Student: What is the starting design, and how does it sit on its target?

The target is a NUDIX domain-containing protein from Spirochaetales, possibly a single domain of it: MSNDFLICPKCQSKNIQNINDRKWFCPDCGFDLYNNVAAAVGLIIEDTDGTLIFEIRAKEPRKGFLALPGGFCDPDESAEQAAFRECREETGVEPSSIKYIASFPNTYIYKEIKYKTCDLFFSAEFTKTEKTIIEQMQGEESEVTGFKSIRINSIDDIDNLPLAFESAHKALKVWFSQNHK

The starting minibinder has 66 residues: DSDDRYRFRVRYYKDKDGHGVWRITGFKTDPRGDTTKLSLKVRDDNGDLRVALDLFLEILQRLKEQ

Computed backbone of the complex, before any changes:
């Protein structure tokens, strides 16, 4: 399934073309729009007890599945800026520093629109406190918010996580291989 | 699992629009140390403890399902 225009947004011609899923082109007026990927960030948060923190998705797609805290980058925002902002917005806790881990492609379908993304993953460090990060997290001001902290001792544990997105799955494996013997 | 440990926090506050809100946060920790944290809220301008009790039972049920 592709995100096709039915008419050219510039001249309303019905002749607008999807060229190899690379761009939409209108031969009647020259409208030319590349099918660019979106940038998104995800955070691998290790709590003070060695568990990893996941969000429980409250909405479709994949309601009830786990996700790493994160979201799309905003316009004019670096991936690092997005990682800090998303952490604040989704958890209520701001990391003291972040470290880039890896990036992976993803496809995200929402309300019949396909979003191709480059997902950039960071590990996050926090200033130590008496409370665990999961205790400090406030979440969104929605009717329901949920988190899990889960101990990961092996790649098999990662394979068995009910993650909403494969990109997060791959990133966790990279993280585990780099940070566990 | 019958060995799960539960902890709850209950708060009542006024939101930005002046409405009374109950918020209950529950934590379930299993024997392996994995923790689920859920938070539910409901409007109740009267501060009725029966509303809070219903919300508590709801969050307990949802924690058991996790």
């Amino acid at each position: 399934m592709s995100n096709d225009f039915l008419i050219c947004p510039k001249c309303q011609s019905k002749n607008i073309q999807n060229i190899n899923d690379r761009k939409w082109f209108c031969p009647d007026c020259g409208f030319d729009l590349y099918n660019n990927v979106a940038a998104a960030v995800g955070l691998i948060i290790e709590d003070t007890d060695g568990t990893l923190i996941f969000e429980i998705r409250a909405k479709e797609p994949r309601k009830g599945f786990l996700a790493l805290p994160g979201g799309f980058c905003d316009p004019d925002e670096s991936a690092e800026q997005a990682a800090f902002r998303e952490c604040r917005e989704e958890t209520g806790v701001e990391p003291s520093s972040i470290k880039y881990i890896a990036s992976f492609p993803n496809t995200y379908i929402y309300k019949e629109i396909k979003y191709k993304t480059c997902d950039l993953f960071f590990s996050a460090e926090f200033t130590k406190t008496e409370k665990t990060i999961i205790e400090q997290m406030q979440g969104e001001e929605s009717e329901v918010t949920g988190f899990k902290s889960i101990r990961i001792n092996s790649i098999d544990d990662i394979d068995n996580l009910p993650l909403a997105f494969e990109s997060a799955h791959k990133a966790l494996k990279v993280w585990f291989s780099q940070n566990h013997k | 699992d019958s060995d799960d440990r539960y902890r709850f926090r209950v708060r009542y506050y006024k939101d930005k629009d002046g409405h009374g809100v109950w918020r209950i946060t529950g934590f379930k920790t299993d024997p392996r140390g994995d923790t689920t944290k859920l938070s539910l809220k409901v409007r109740d301008d009267n501060g009725d403890l029966r509303v809070a009790l219903d919300l508590f039972l709801e969050i307990l049920q949802r924690l058991k399902e996790q």

Tutor: The binder's third strand lies alongside a target strand and the adjoining loop. Binder T35, K37, S39 and K41 form backbone hydrogen bonds with target S149, F147, T145 and E143, respectively. Nearby, binder R7 and F27 meet target E135. All structures here are computed rather than measured, and so is every verdict on whether a swap helps binding, hurts it or leaves it alone.

Student: Take binder swaps K14R/L40A. K14, in the first strand, has no lasting target contact, while L40 rests against target V144.

Tutor: The mutant ranks about level with the start. A40 still reaches V144 and R14 makes no lasting contact, so leucine's bulk seems dispensable.

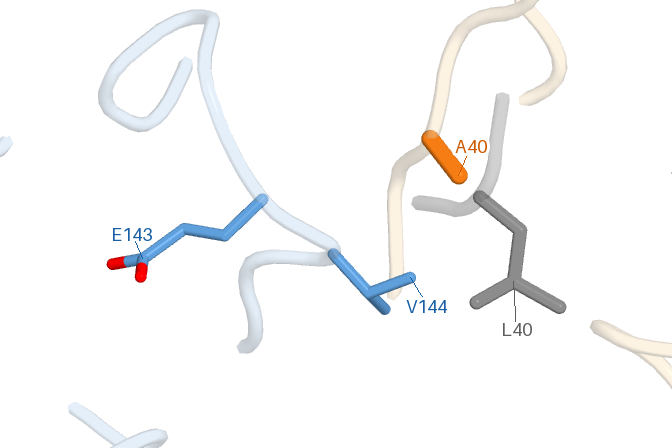
L40A near target E143 and V144, with the old side chain gray, the new one orange and target residues blue. Dashes in these pictures mark polar contacts in a single prediction; the description keeps to bonds found in a majority of the models.

Student: What about L40Y/Q66D? Besides L40's contact with V144, the terminal Q66 leans on target K148 and bonds to it through its backbone.

Tutor: The calculation has no real preference. Y40 keeps the V144 contact, and D66 forms a salt bridge with K148, apparently an even trade.

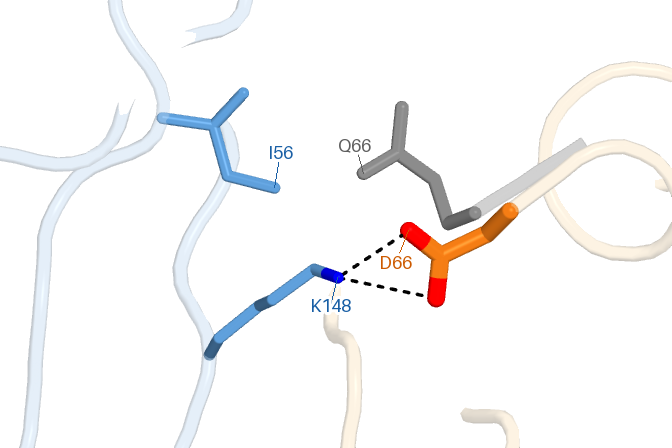
Q66D with target I56 and K148.

Student: And D34N/T35P/K37G? D34 meets target I150 and R151. T35 and K37 pair with the target strand and touch its I134, and K37 also bonds to the backbone around I134.

Tutor: It is a far poorer predicted binder, with no reliable placement. Proline lacks a backbone NH and glycine lacks a side chain, so either could undermine the pairing, though the swaps aren't separated.

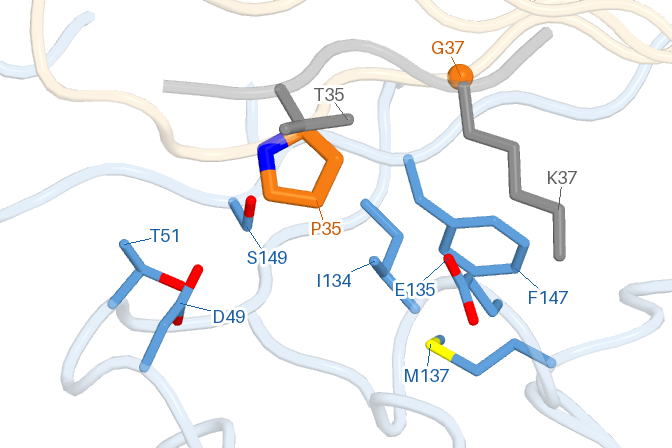
K37G and T35P overlaid on the earlier pose, near target I134, F147 and S149.

Student: K37E/L38T/S39I changes K37 too, along with L38, which grazes target I56, and S39, the backbone partner of target T145.

Tutor: This is strongly disfavored, and the model cannot settle on a complex. Glutamate may be repelled by the backbone carbonyls that accepted lysine's hydrogen bonds, though the other swaps could contribute.

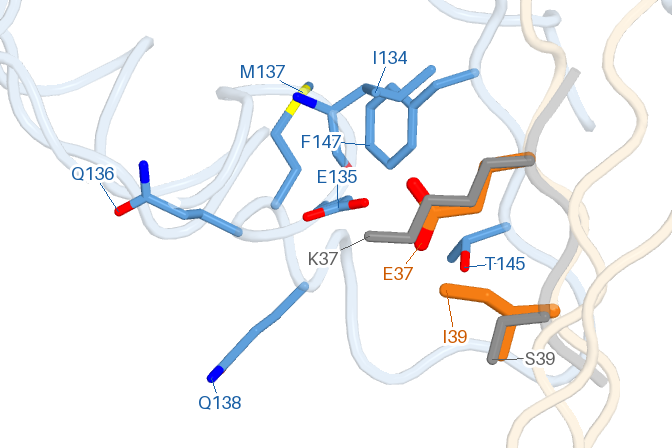
K37E and S39I overlaid on the earlier pose, near target I134, M137 and T145.

Student: How about D34E/L38F/I59V? D34 lies by target I150 and R151, L38 only skims I56, T145 and G146, and the helix residue I59 has no stable target contact.

Tutor: It ranks better and becomes the best design so far, carrying all three swaps forward. E34 adds contact with S149, and F38 settles against I56 and G146. The ring plausibly fills space left by leucine, but no swap can claim the gain alone.

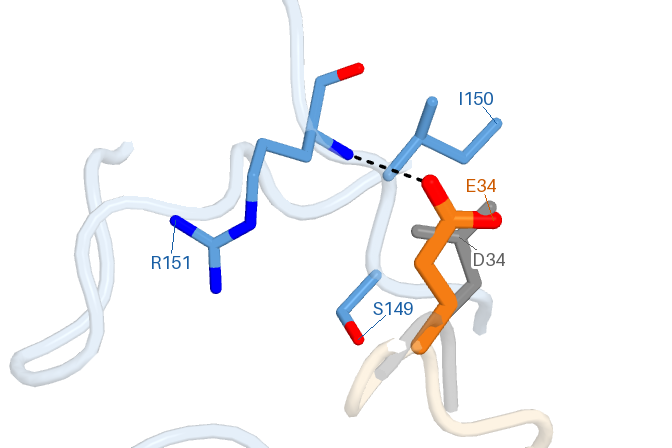
D34E with target S149, I150 and R151.

Student: From there, R7N/E34D/F38K? R7 forms a salt bridge with target E135, and E34 and F38 sit as you just described.

Tutor: By the model, it is less likely to bind. N7 loses the bridge and D34 the S149 contact. K38 hydrogen-bonds to T145 but leaves I56, probably a poor exchange for nonpolar packing.

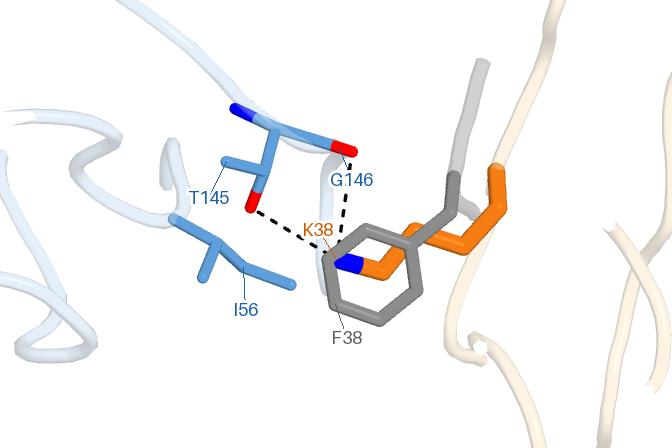
F38K with target I56, T145 and G146.

Student: What happens with R32H/K37I/Q66N? Loop residue R32 brushes target R151, K37 bonds to the backbone of I134 and M137, and Q66 meets I56 and K148.

Tutor: The ranking falls sharply, and no dependable binding arrangement emerges. Isoleucine's side chain cannot donate hydrogen bonds, a plausible cause among the three changes.

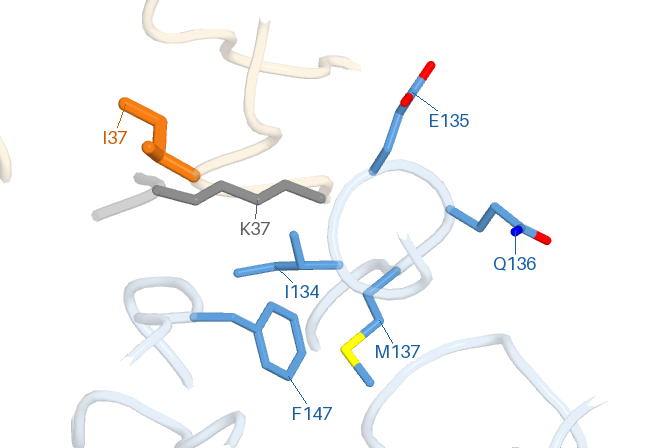
K37I overlaid near target I134, M137 and F147.

Student: And F27K/G33N? F27, in the second strand, lies against target E135, while G33 lightly touches D49, T51 and S149.

Tutor: The calculation heavily disfavors it. K27 hardly reaches E135 despite its opposite charge, and binder K41 loses its pairing with E143. The ring's packing may matter, or position 33 may need glycine's flexibility.

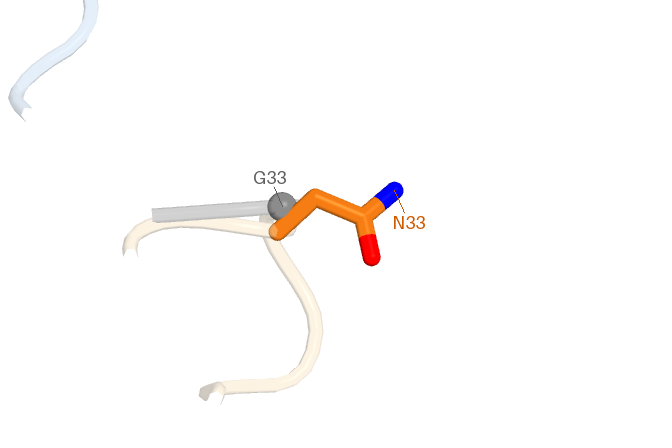
G33N, with no target residue close enough to draw.

Student: G33A/S39P/L40M alters that same glycine, plus S39, paired with target T145, and L40, against V144.

Tutor: That makes a much poorer predicted binder. P39 loses the T145 backbone bond, M40 has no lasting contact, and the K41 pairing goes too. Proline likely interrupts the strand, although A33 may share the blame.

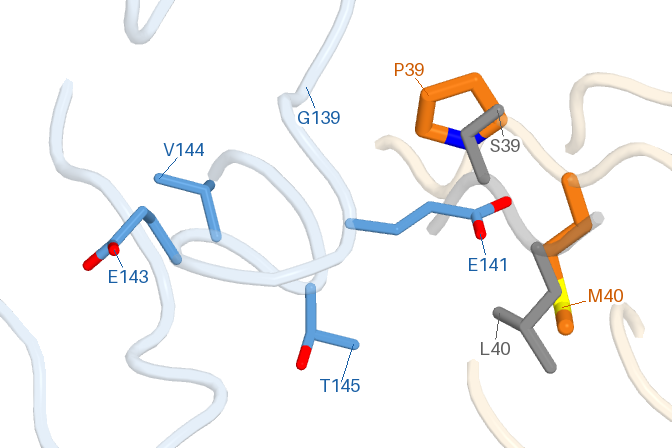
S39P and L40M near target E143, V144 and T145.

Student: What of R9K/E34K/K41S? R9 bonds to the backbone of target E135, E34 to that of R151, and K41 to those of E141 and E143.

Tutor: It ranks far worse, and its position on the target is uncertain. Placing lysine beside the positive R151 could be costly, as could shortening the other two side chains.

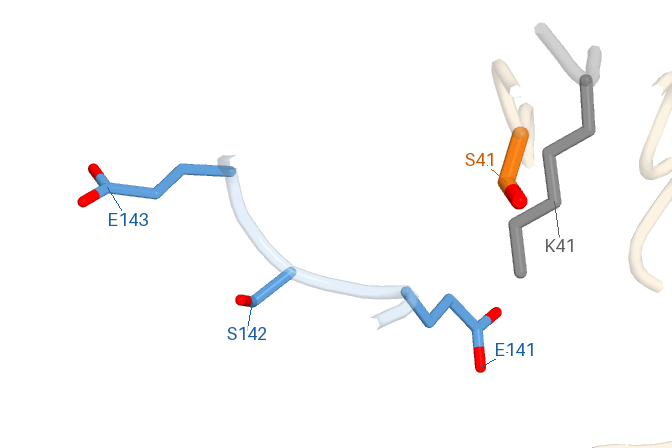
K41S overlaid near target E141, S142 and E143.

Student: Consider K37Q/S39A. Both residues pair with the target's backbone, and K37's side chain bonds to I134 and M137.

Tutor: Predicted binding is essentially unchanged. Q37 keeps those bonds and also rests against F147, while A39 still pairs with T145. This suggests that position 37 needs a hydrogen-bond donor more than a charge, and that serine's hydroxyl is expendable.

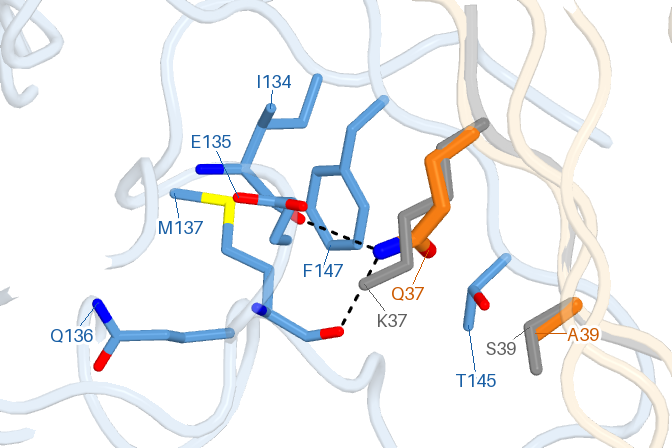
K37Q and S39A near target I134, M137, T145 and F147.

Student: And F38Y/K41H? F38 covers target I56 and G146, and K41 engages E141 and E143.

Tutor: The model rates it much like the best design so far. Y38 keeps the ring's contacts and adds T145, while H41 makes no lasting ones. Either ring seems to serve, and K41's contacts look optional here.

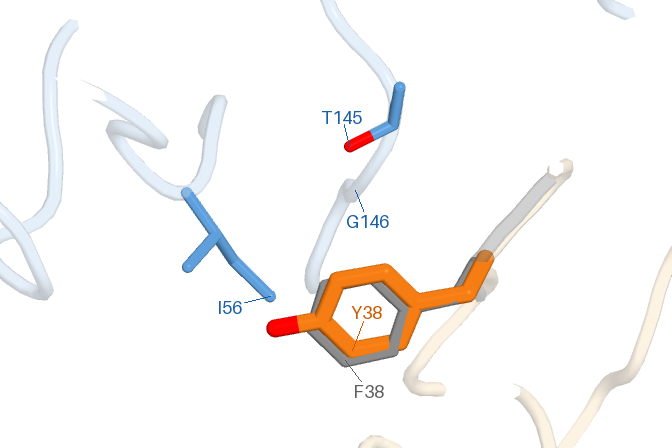
F38Y with target I56, T145 and G146.

Student: How does R7K/D30N fare? R7 has its salt bridge to target E135, and D30, in the second strand, has no stable target contact.

Tutor: The calculation favors it, so both swaps stay in the new best design so far. K7 keeps the bridge, and N30 gains no contact. Elsewhere, binder E34 and T36 gain packing with target R151 and K148, and L40 shifts from V144 to T145, while R23 and K41 lose hydrogen bonds. These shifts don't clearly explain the gain.

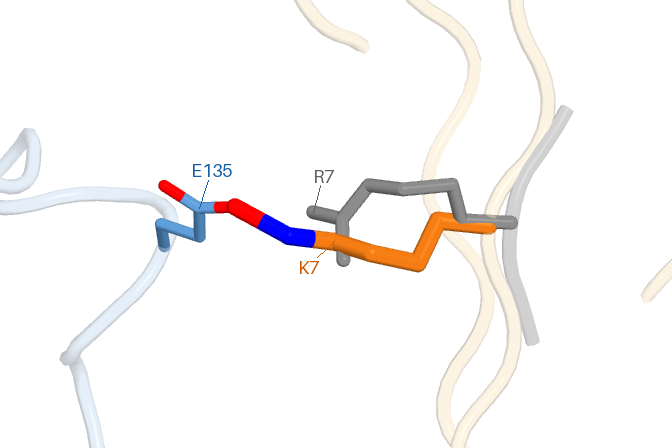
R7K with target E135.

Student: Building on that, G20F/T36V/V42A? Of these strand residues, only T36 consistently touches the target, at K148.

Tutor: It ranks about the same. V36, similar in shape to threonine, maintains the contact, and F20 and A42 add none. Binder Q66 loses a hydrogen bond to K148 without evident cost.

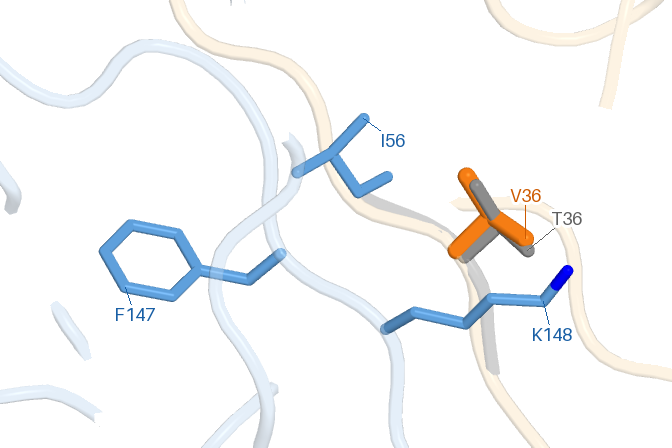
T36V with target I56, F147 and K148.

Student: And V42A/L53E? Neither V42 nor the helix residue L53 holds a target contact.

Tutor: This mutant is about as likely to bind, by the model. The new residues also make no lasting contact, which probably explains the tolerance.

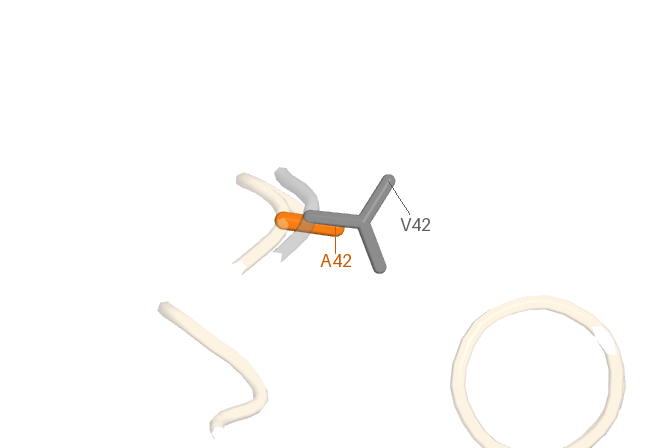
V42A, with no target residue close enough to draw.

Student: What about L40A/L49P? L40 now lies against target T145, and L49 is in the helix, without a stable target contact.

Tutor: It is a poorer predicted binder. A40 touches V144 instead, and P49 gains no contact. Since L40A was tolerated earlier, proline disturbing the helix is the likelier cause.

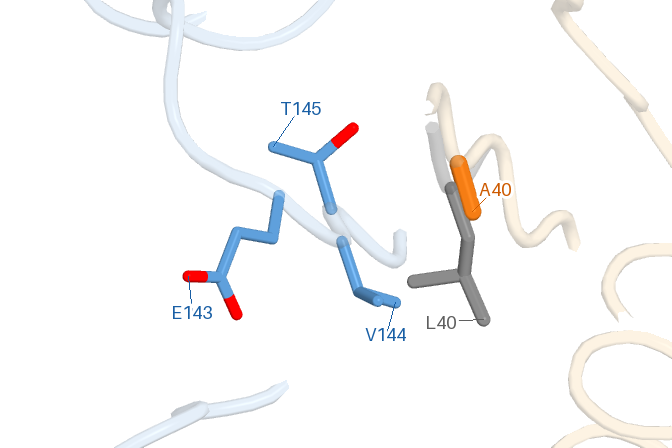
L40A with target E143, V144 and T145.

Student: And K7R/R9F/F38L? K7 bridges to target E135, R9 bonds to its backbone while sitting near the positive K131, and F38 covers I56 and G146.

Tutor: The calculation disfavors it. R7 preserves the bridge, but F9 loses the hydrogen bond and L38 merely skims the patch. That fits a preference for a ring at 38, though the other swaps may count too.

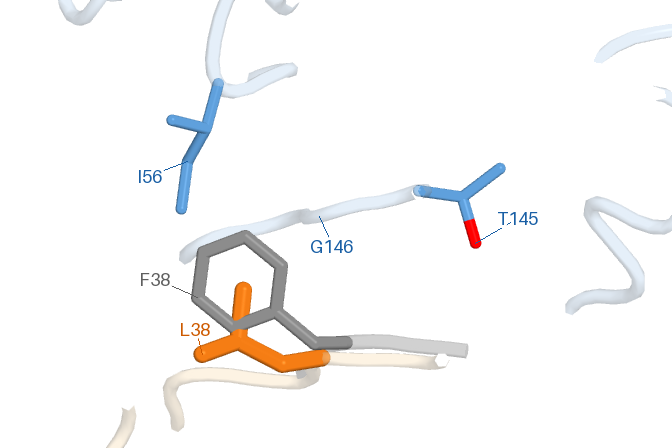
F38L with target I56, T145 and G146.

Student: What does T36V/D54A do? T36 rests against target K148, and D54, in the helix, has no lasting target contact.

Tutor: It ranks worse. V36 still meets K148, but binder L40 loses T145 and Q66 loses a hydrogen bond. T36V was tolerated before, so D54A may be responsible, although the contacts don't show how.

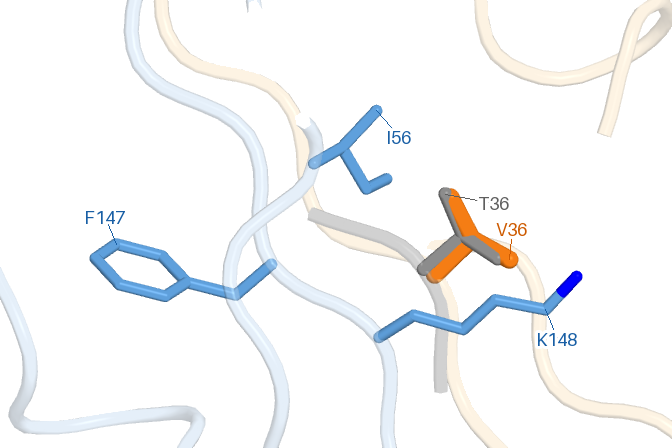
T36V with target I56, F147 and K148.

Student: Which design comes out best overall?

Tutor: The one carrying R7K/D30N/D34E/L38F/I59V. It is a far better predicted binder than the start, with a confidently modelled interface.

Its sequence is: DSDDRYKFRVRYYKDKDGHGVWRITGFKTNPRGETTKFSLKVRDDNGDLRVALDLFLEVLQRLKEQ

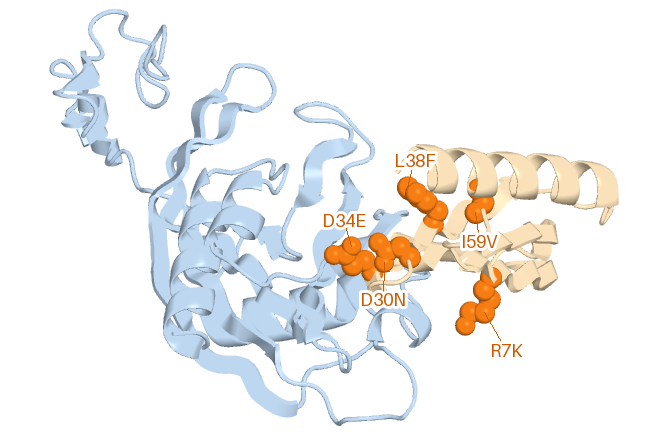
The whole final complex, target pale blue and binder pale orange, with side chains that differ from the start as orange spheres.

Student: So what does this target want from a binder?

Tutor: The predictions favor an unbroken strand, with binder positions 35, 37 and 39 pairing with target S149, F147 and T145. Position 37 suits a long hydrogen-bond donor, lysine or glutamine, reaching the backbone of I134 and M137. Position 38 suits an aromatic ring over I56 and G146, and 39 a small side chain. Glutamate fits at 34, beside S149 through R151. Around target E135, the better-ranked designs have a positive residue at 7, arginine at 9 and phenylalanine at 27. Positions 40 and 42 are more forgiving.

The predictions argue against proline in the pairing strand or helix, a side chain at 37 that cannot donate hydrogen bonds, lysine at 34 or 38, and replacing glycine 33. Every mutant combined swaps, so these preferences remain inferences.